The surface this binder covers is a short stretch of helix and loop, where prolines, a leucine and a tyrosine sit among charged and polar side chains. It belongs to a bacterial NAD(P)H-dependent oxidoreductase.

The target sequence is: MKKILVFSTSNSKNSINQKFAKYVANLIPNIKTTLLDINDFEMPIYSIDRENTYGIHPLAHDFKKNVKGHDALIISLAEHNGAYTAAFKNIFDWISRINDGSIWYDKPILLLSTSPGPRGAKTVLNTAKVTFGLMSKGEVTPFSLPEFNKNFDTNTGITDTLLKNELDKCITNFTNSI

The binder is an antibody Fv that starts as: VH: EVQLVESGGGLVKPGGSLKLSCTASGFTVSDYAMSWVRQTPEKRLEWVAFISYKFGKTYYPDTVKGRFTISRDNAENTLYLQMSSLKSEDTAIYYCARGRGGILDYWGLGTTLTVSS VL: DIQMTQSPSSLSASLGGRVTITCKASQDILKGLAWYQHKPGKGPRLLIHYAKKLAPGIPSRFSGSGSGRDYSFSISNLEPEDVATYYCLQHLNLYSFGAGTKLELK

Here is the predicted structure of the unmutated complex.
Amino acid sequence: MKKILVFSTSNSKNSINQKFAKYVANLIPNIKTTLLDINDFEMPIYSIDRENTYGIHPLAHDFKKNVKGHDALIISLAEHNGAYTAAFKNIFDWISRINDGSIWYDKPILLLSTSPGPRGAKTVLNTAKVTFGLMSKGEVTPFSLPEFNKNFDTNTGITDTLLKNELDKCITNFTNSI
Amino acid sequence: EVQLVESGGGLVKPGGSLKLSCTASGFTVSDYAMSWVRQTPEKRLEWVAFISYKFGKTYYPDTVKGRFTISRDNAENTLYLQMSSLKSEDTAIYYCARGRGGILDYWGLGTTLTVSS
Amino acid sequence: DIQMTQSPSSLSASLGGRVTITCKASQDILKGLAWYQHKPGKGPRLLIHYAKKLAPGIPSRFSGSGSGRDYSFSISNLEPEDVATYYCLQHLNLYSFGAGTKLELK
Repeated sequence: MKKILVFSTSNSKNSINQKFAKYVANLIPNIKTTLLDINDFEMPIYSIDRENTYGIHPLAHDFKKNVKGHDALIISLAEHNGAYTAAFKNIFDWISRINDGSIWYDKPILLLSTSPGPRGAKTVLNTAKVTFGLMSKGEVTPFSLPEFNKNFDTNTGITDTLLKNELDKCITNFTNSI
Repeated sequence: EVQLVESGGGLVKPGGSLKLSCTASGFTVSDYAMSWVRQTPEKRLEWVAFISYKFGKTYYPDTVKGRFTISRDNAENTLYLQMSSLKSEDTAIYYCARGRGGILDYWGLGTTLTVSS
Repeated sequence: DIQMTQSPSSLSASLGGRVTITCKASQDILKGLAWYQHKPGKGPRLLIHYAKKLAPGIPSRFSGSGSGRDYSFSISNLEPEDVATYYCLQHLNLYSFGAGTKLELK
């Protein structure tokens, strides 16, 4: 049984990206899911001075161990000011200092984004697709859900037929890459 | 397994000098920040020396600055604390401790220094 | 120069009971707080790191919480082996220890 690590890059407890990531993970049959809360990996802001004085933060090692222990990732990106959230970027900066393999260990990634607005956090999604593709050899499958409140219902999932069909194609591509 | 073994404690008169050693096994001393921490007779814990993860920069509290020197010998995998101008207030159990991201995650059993006339 | 105020200085409690120890930092330490158990003749033992995370091998009856300047540590279902002195440590900027809390059983 394949194990998939699932998290949102939002540090909000009521994150729409967390809801979306959980929903998508539940659509995949015959997998074991680990839901990770990035708030468990809160660290001081990365600096080379902190690394040189104290070494790499142990929570960064713990985060990367979770990635290593799974076969694939589902990541739902929140967008703050056209970029990653500060919370995720800090984790990303710390784990990039670990020299035990590529940042995602070349694992396949289903890379999601959503927002309340019509852009669906597509700016950060496109940034991450390029960056993760350069830093890791695993296939990155992107999908953006625009207008979360209009297009997503807590009980029934995606309410737009065309978006649901597109997501289903992304899920098929992702599962074939595992 | 990680182990830290302190040695070199003893009885010293005020104004004297003593060098403590801490031999590490299960890890390489130069790959970590390292510290000396003492427990006073009043059961207070006090950090007294620190050597950084990279570049071996050393730090001391004002109470021991200029009297204590932390160093390491990478070939012997050993941490040292050279102490001079000892005072009765330096009487304590001295522990070496390994730093990882700021946490002191492993400690030795300690070695006792007594400074008295 | 971060000061750690730990209270109480001593506690007495019954087997199976629960105790809580607090530490207050003189400034925000960004959850850079650890809790240690110390018994005579042994080195301090790490119990909790990053305010609330159990160190490896530590039973879940030990717990920690807090953020900013205010932190707490609890032991539930007290056992005889919990008789010890407990210390908090801030590790954001070098090190500062709390004064310690001596725990005794009634």

Nothing here is measured in a lab: the structures are predicted, and each effect is judged from the computed interface. Numbering is sequential along each chain, and binder residues are marked VH or VL.

In the starting model, CDR-H2 lies along target Asn52 to Gly55, CDR-H3 reaches target Tyr54 and Pro58, and the VL loops meet a patch including target Glu42, Pro44 and Leu59. Each candidate is compared with its parent, the best design so far.

We begin in CDR-H3, with asparagine in place of VH Arg100. Predicted affinity increases. The arginine rests against target Pro58, while the asparagine only grazes that proline and target Tyr54, so contacts don't explain the gain. Perhaps a long, charged side chain is costly to accommodate here. This candidate becomes the parent.

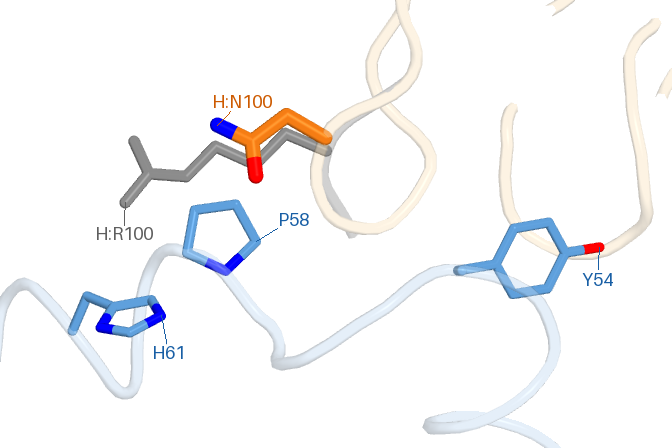
Asparagine in place of VH Arg100, with the old side chain gray, the new one orange, and target Tyr54, Pro58 and His61 blue. These views use one predicted model apiece and draw its polar contacts as dashes; the description keeps to bonds found in a majority of the models.

Next comes glycine in place of VH Ser52, in CDR-H2. The candidate ranks worse. Serine sits against target Thr53, which glycine hardly reaches, and neighbouring VH Tyr53 loses contact with target Tyr54. Even this small side chain may help hold the loop in position.

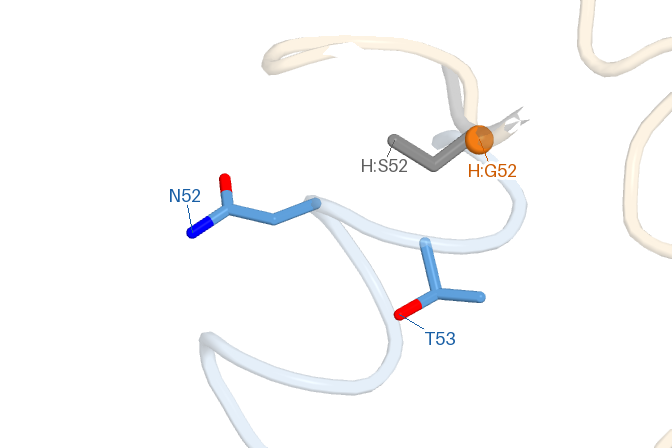
Glycine in place of VH Ser52, near target Asn52 and Thr53.

One residue along, with tryptophan in place of VH Tyr53, predicted affinity decreases. Tyrosine lies against target Asn52, Tyr54 and Gly55 and shares a backbone hydrogen bond with target Thr53. Tryptophan keeps all this, leans on that threonine, and adds hydrogen bonds to the backbone of target Glu51 and Asn52. The loss is unexplained: more contacts need not mean a better design.

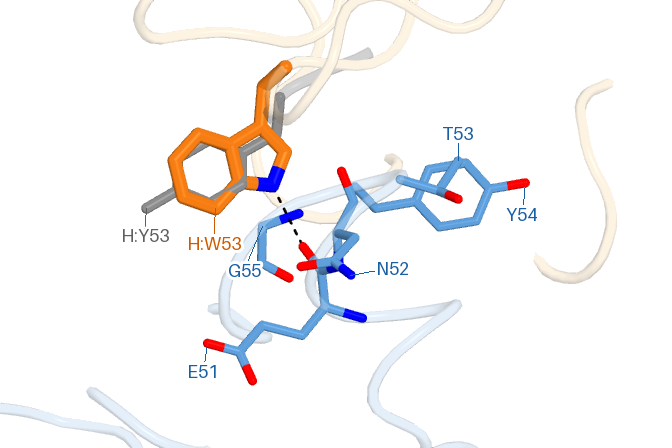
Tryptophan in place of VH Tyr53, beside target Glu51 to Gly55.

Back in CDR-H3, alanine in place of VH Gly101 ranks far worse. The glycine bonds backbone to backbone with target Tyr54; with alanine, the binder cannot be placed reliably. Such a close approach may leave no room for a methyl group, or may need glycine's backbone angles.

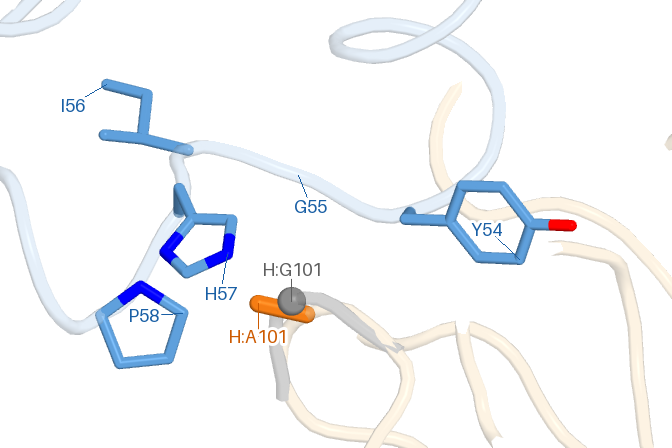
Alanine in place of VH Gly101, with target Tyr54 to Pro58.

In CDR-L1, asparagine in place of VL Leu30 leaves predicted affinity essentially unchanged. Leucine's contact with target Pro44 gives way to glancing contacts with target Glu42, Met43 and Pro44, suggesting that the leucine contributes little. The parent stays.

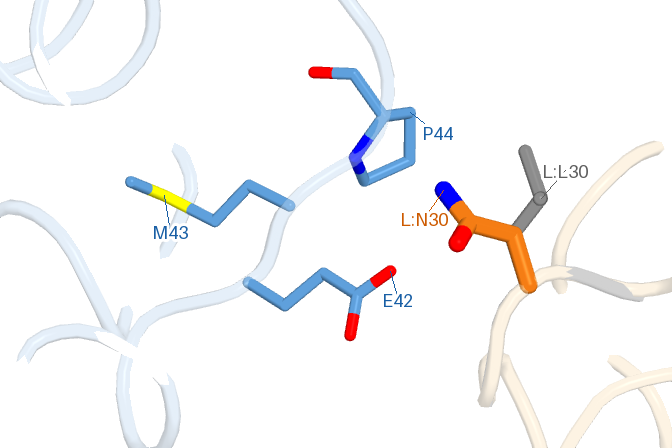
Asparagine in place of VL Leu30, near target Glu42, Met43 and Pro44.

What about arginine in place of VL Asn93, in CDR-L3? It ranks worse. Both side chains merely brush target Tyr54, but elsewhere VL Lys53 comes away from target Leu59. Added positive charge may be unwelcome here, though the contacts show no direct repulsion.

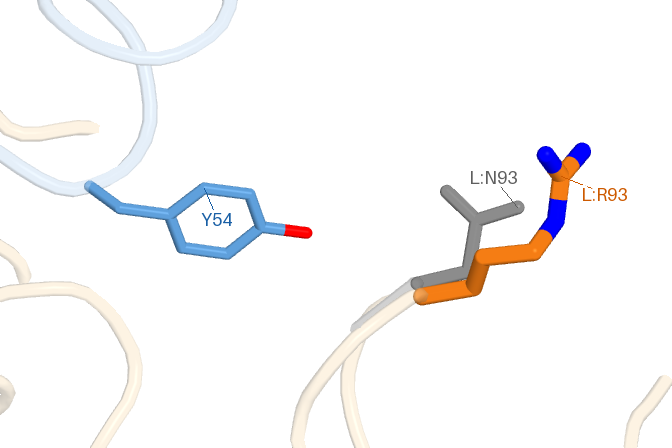
Arginine in place of VL Asn93, with target Tyr54.

Returning to CDR-H2, we have tyrosine in place of VH Lys54. Predicted affinity decreases sharply. Lysine lies against target Asn52, their backbones hydrogen-bonded, whereas tyrosine yields no trustworthy model of the complex. A bulky ring possibly disturbs that pairing.

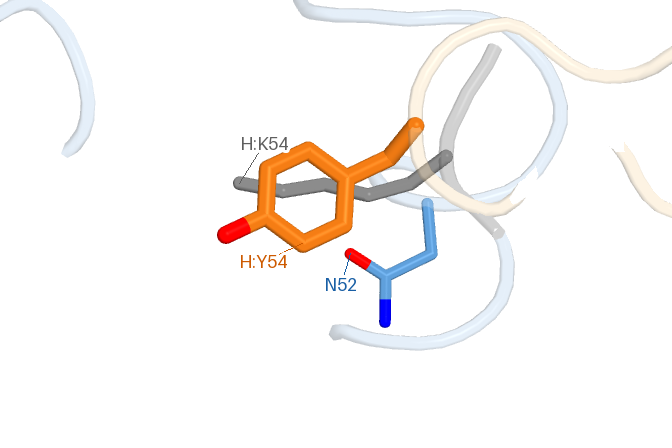
Tyrosine in place of VH Lys54, beside target Asn52.

The next candidate combines glutamine in place of VH Phe50, serine in place of VH Tyr53 and tyrosine in place of VH Gly102. It ranks far worse, and its position on the target is uncertain. In the parent, the two aromatic rings together cover target Asn52 to Gly55, and the glycine skims target Tyr54. Lost aromatic surface or added bulk could be responsible; we can't separate them.

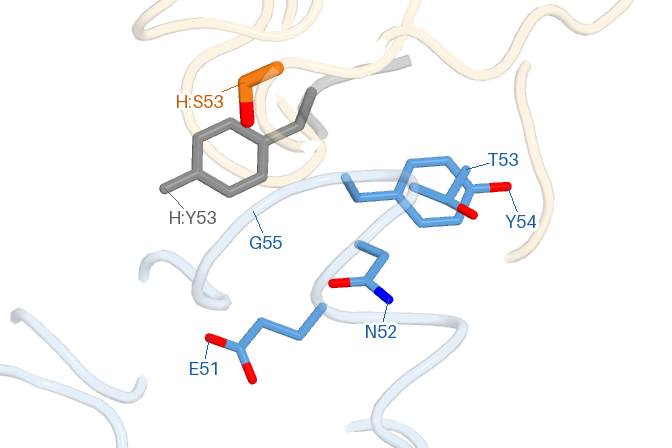
Serine in place of VH Tyr53, with target Glu51 to Gly55.

Now take aspartate in place of VH Tyr53, alone. The decrease in predicted affinity is large, and no dependable arrangement emerges. A short, charged side chain presumably cannot replace the ring spread across target Asn52, Tyr54 and Gly55. Since tryptophan also falls short, the fit seems particular to tyrosine among the residues tried.

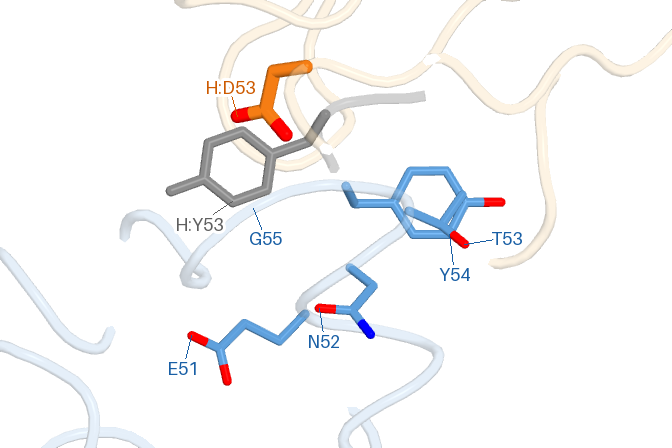
Aspartate in place of VH Tyr53, alongside target Glu51 to Gly55.

With isoleucine in place of VL Leu30, the candidate ranks better. Isoleucine keeps the contact with target Pro44 and adds one with target Glu42. As polar asparagine does about as well as leucine, the gain probably reflects shape more than hydrophobicity. This substitution joins VH Asn100 in the parent.

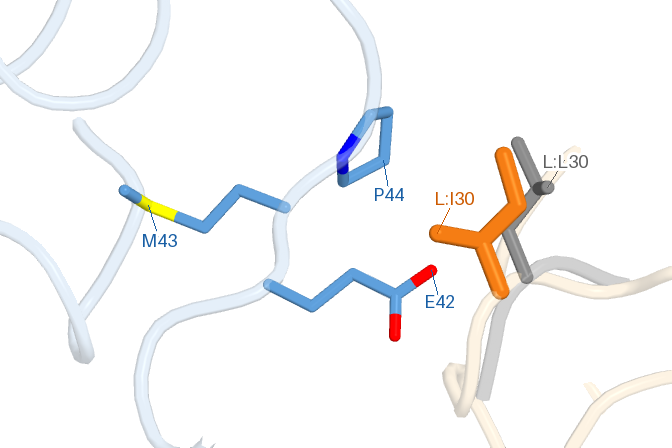
Isoleucine in place of VL Leu30, near target Glu42, Met43 and Pro44.

Three substitutions then arrive together: threonine in place of VH Ser52, leucine in place of VL Gly32 and aspartate in place of VL Asn93. Predicted affinity decreases steeply. Threonine still meets target Thr53, aspartate still grazes target Tyr54, and leucine reaches target Pro44, where glycine has no stable contact. Elsewhere, though, VL Ile30 leaves target Glu42, VL Tyr50 leaves target Pro58, and VL Lys53 loses a salt bridge to target Asp62. That pattern suggests the VL side is displaced.

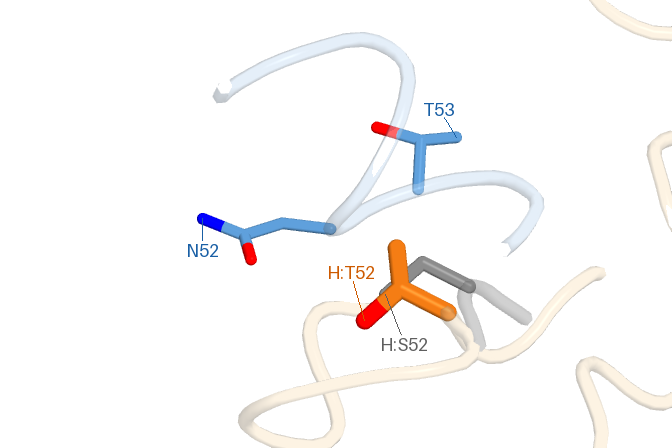
Threonine in place of VH Ser52, with target Asn52 and Thr53.

On its own, leucine in place of VL Gly32 also ranks far worse than the parent, with no convincing placement of the binder. This CDR-L1 substitution could therefore account for the previous loss, though that doesn't clear its companions. A glycine without a steady contact may still matter by leaving space near target Pro44.

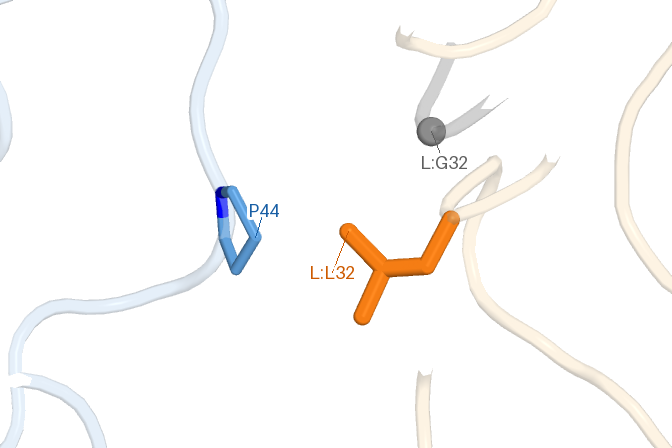
Leucine in place of VL Gly32, beside target Pro44.

Another candidate carries lysine in place of VL Ile30, aspartate in place of VL His91 and glutamate in place of VL Asn93. Predicted affinity increases. Lysine gives up isoleucine's contacts, and VL position 91 has no lasting target contact before or after. Glutamate, however, trades a faint touch on target Tyr54 for a salt bridge with target Arg50. Meanwhile VL Tyr50 shifts from target His57 and Pro58 to target Glu42 and Met43, VH Ile103 picks up target Pro58, and VL Lys53 loses its bridge to target Asp62. The new charge pair is a plausible contributor, consistent with arginine faring poorly at VL position 93, but no candidate isolates it. All three substitutions carry forward.

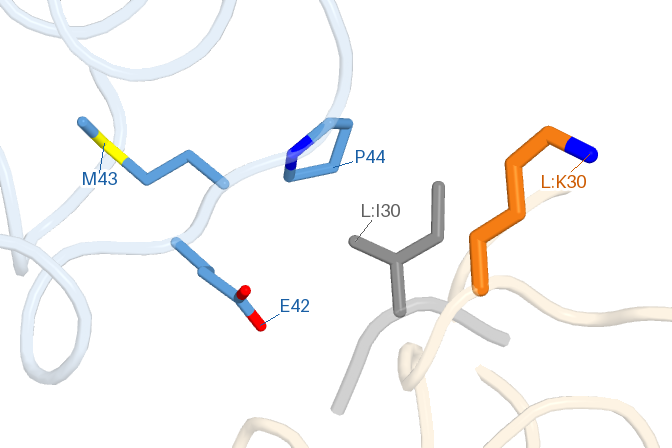
Lysine in place of VL Ile30, with target Glu42, Met43 and Pro44.

Onto that parent go aspartate in place of VH Gly56, alanine in place of VH Gly99, threonine in place of VL Lys53 and glutamate in place of VL Leu92. This candidate ranks better. Like the glycines they replace, the aspartate has no steady target contact and the alanine just skims target Tyr54. In CDR-L2, threonine settles against target Leu59, giving up lysine's hydrogen bond to the backbone of target Asp40. In CDR-L3, glutamate exchanges leucine's contact with target Pro44 and backbone hydrogen bond to target Arg50 for a salt bridge with that arginine. VH Asn100 also closes on target Pro58, and VL Lys52 pairs with target Glu42. Better charge matching may help, but the credit belongs to the group, and all four are kept.

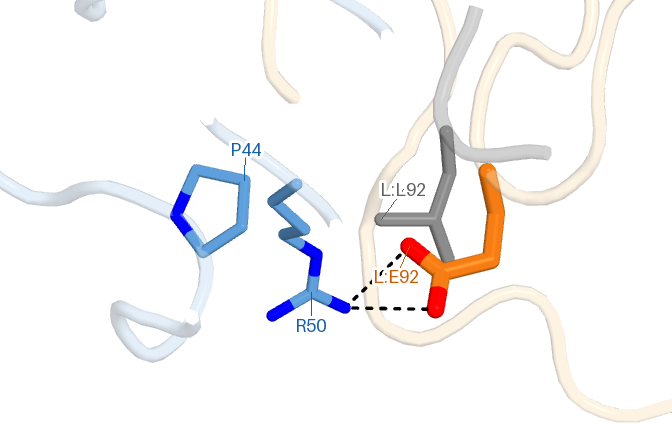
Glutamate in place of VL Leu92, near target Pro44 and Arg50.

That candidate is the best overall, ranking far better than the start, with a confidently predicted interface. Its sequence is: VH: EVQLVESGGGLVKPGGSLKLSCTASGFTVSDYAMSWVRQTPEKRLEWVAFISYKFDKTYYPDTVKGRFTISRDNAENTLYLQMSSLKSEDTAIYYCARANGGILDYWGLGTTLTVSS VL: DIQMTQSPSSLSASLGGRVTITCKASQDIKKGLAWYQHKPGKGPRLLIHYAKTLAPGIPSRFSGSGSGRDYSFSISNLEPEDVATYYCLQDEELYSFGAGTKLELK

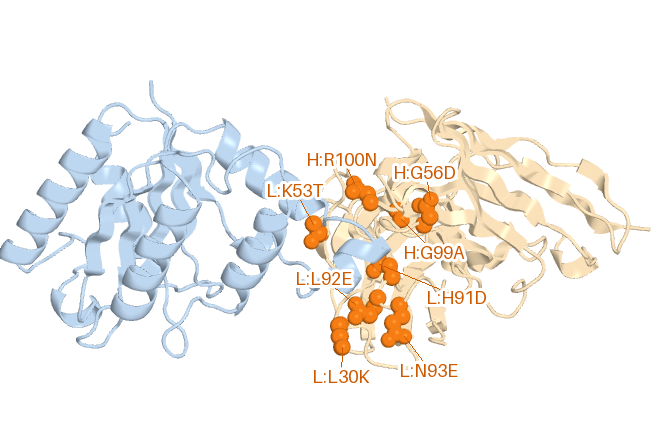
The final complex, with the target pale blue, the binder pale orange, and side chains that differ from the start as orange spheres.

So what does this target want? The predictions favor close backbone pairing with target Asn52 to Tyr54, through VH Tyr53, VH Lys54, VH Gly101 and VH Gly102. Around it, they favor keeping the aromatic cover of VH Phe50, VH Tyr53 and VH Phe55, with VH Ser52 alongside. Near target Pro58, asparagine is preferred to arginine at VH position 100.

On the VL side, the best-ranked design offers glutamates at positions 92 and 93 near target Arg50, lysines at 31 and 52 to target Glu42, a tyrosine at 50 over target Glu42 to Pro44, and a threonine at 53 against target Leu59, although none is tested alone. The predictions argue against enlarging VH Gly101 or VL Gly32, replacing VH Tyr53, putting a ring at VH position 54, or placing arginine at VL position 93.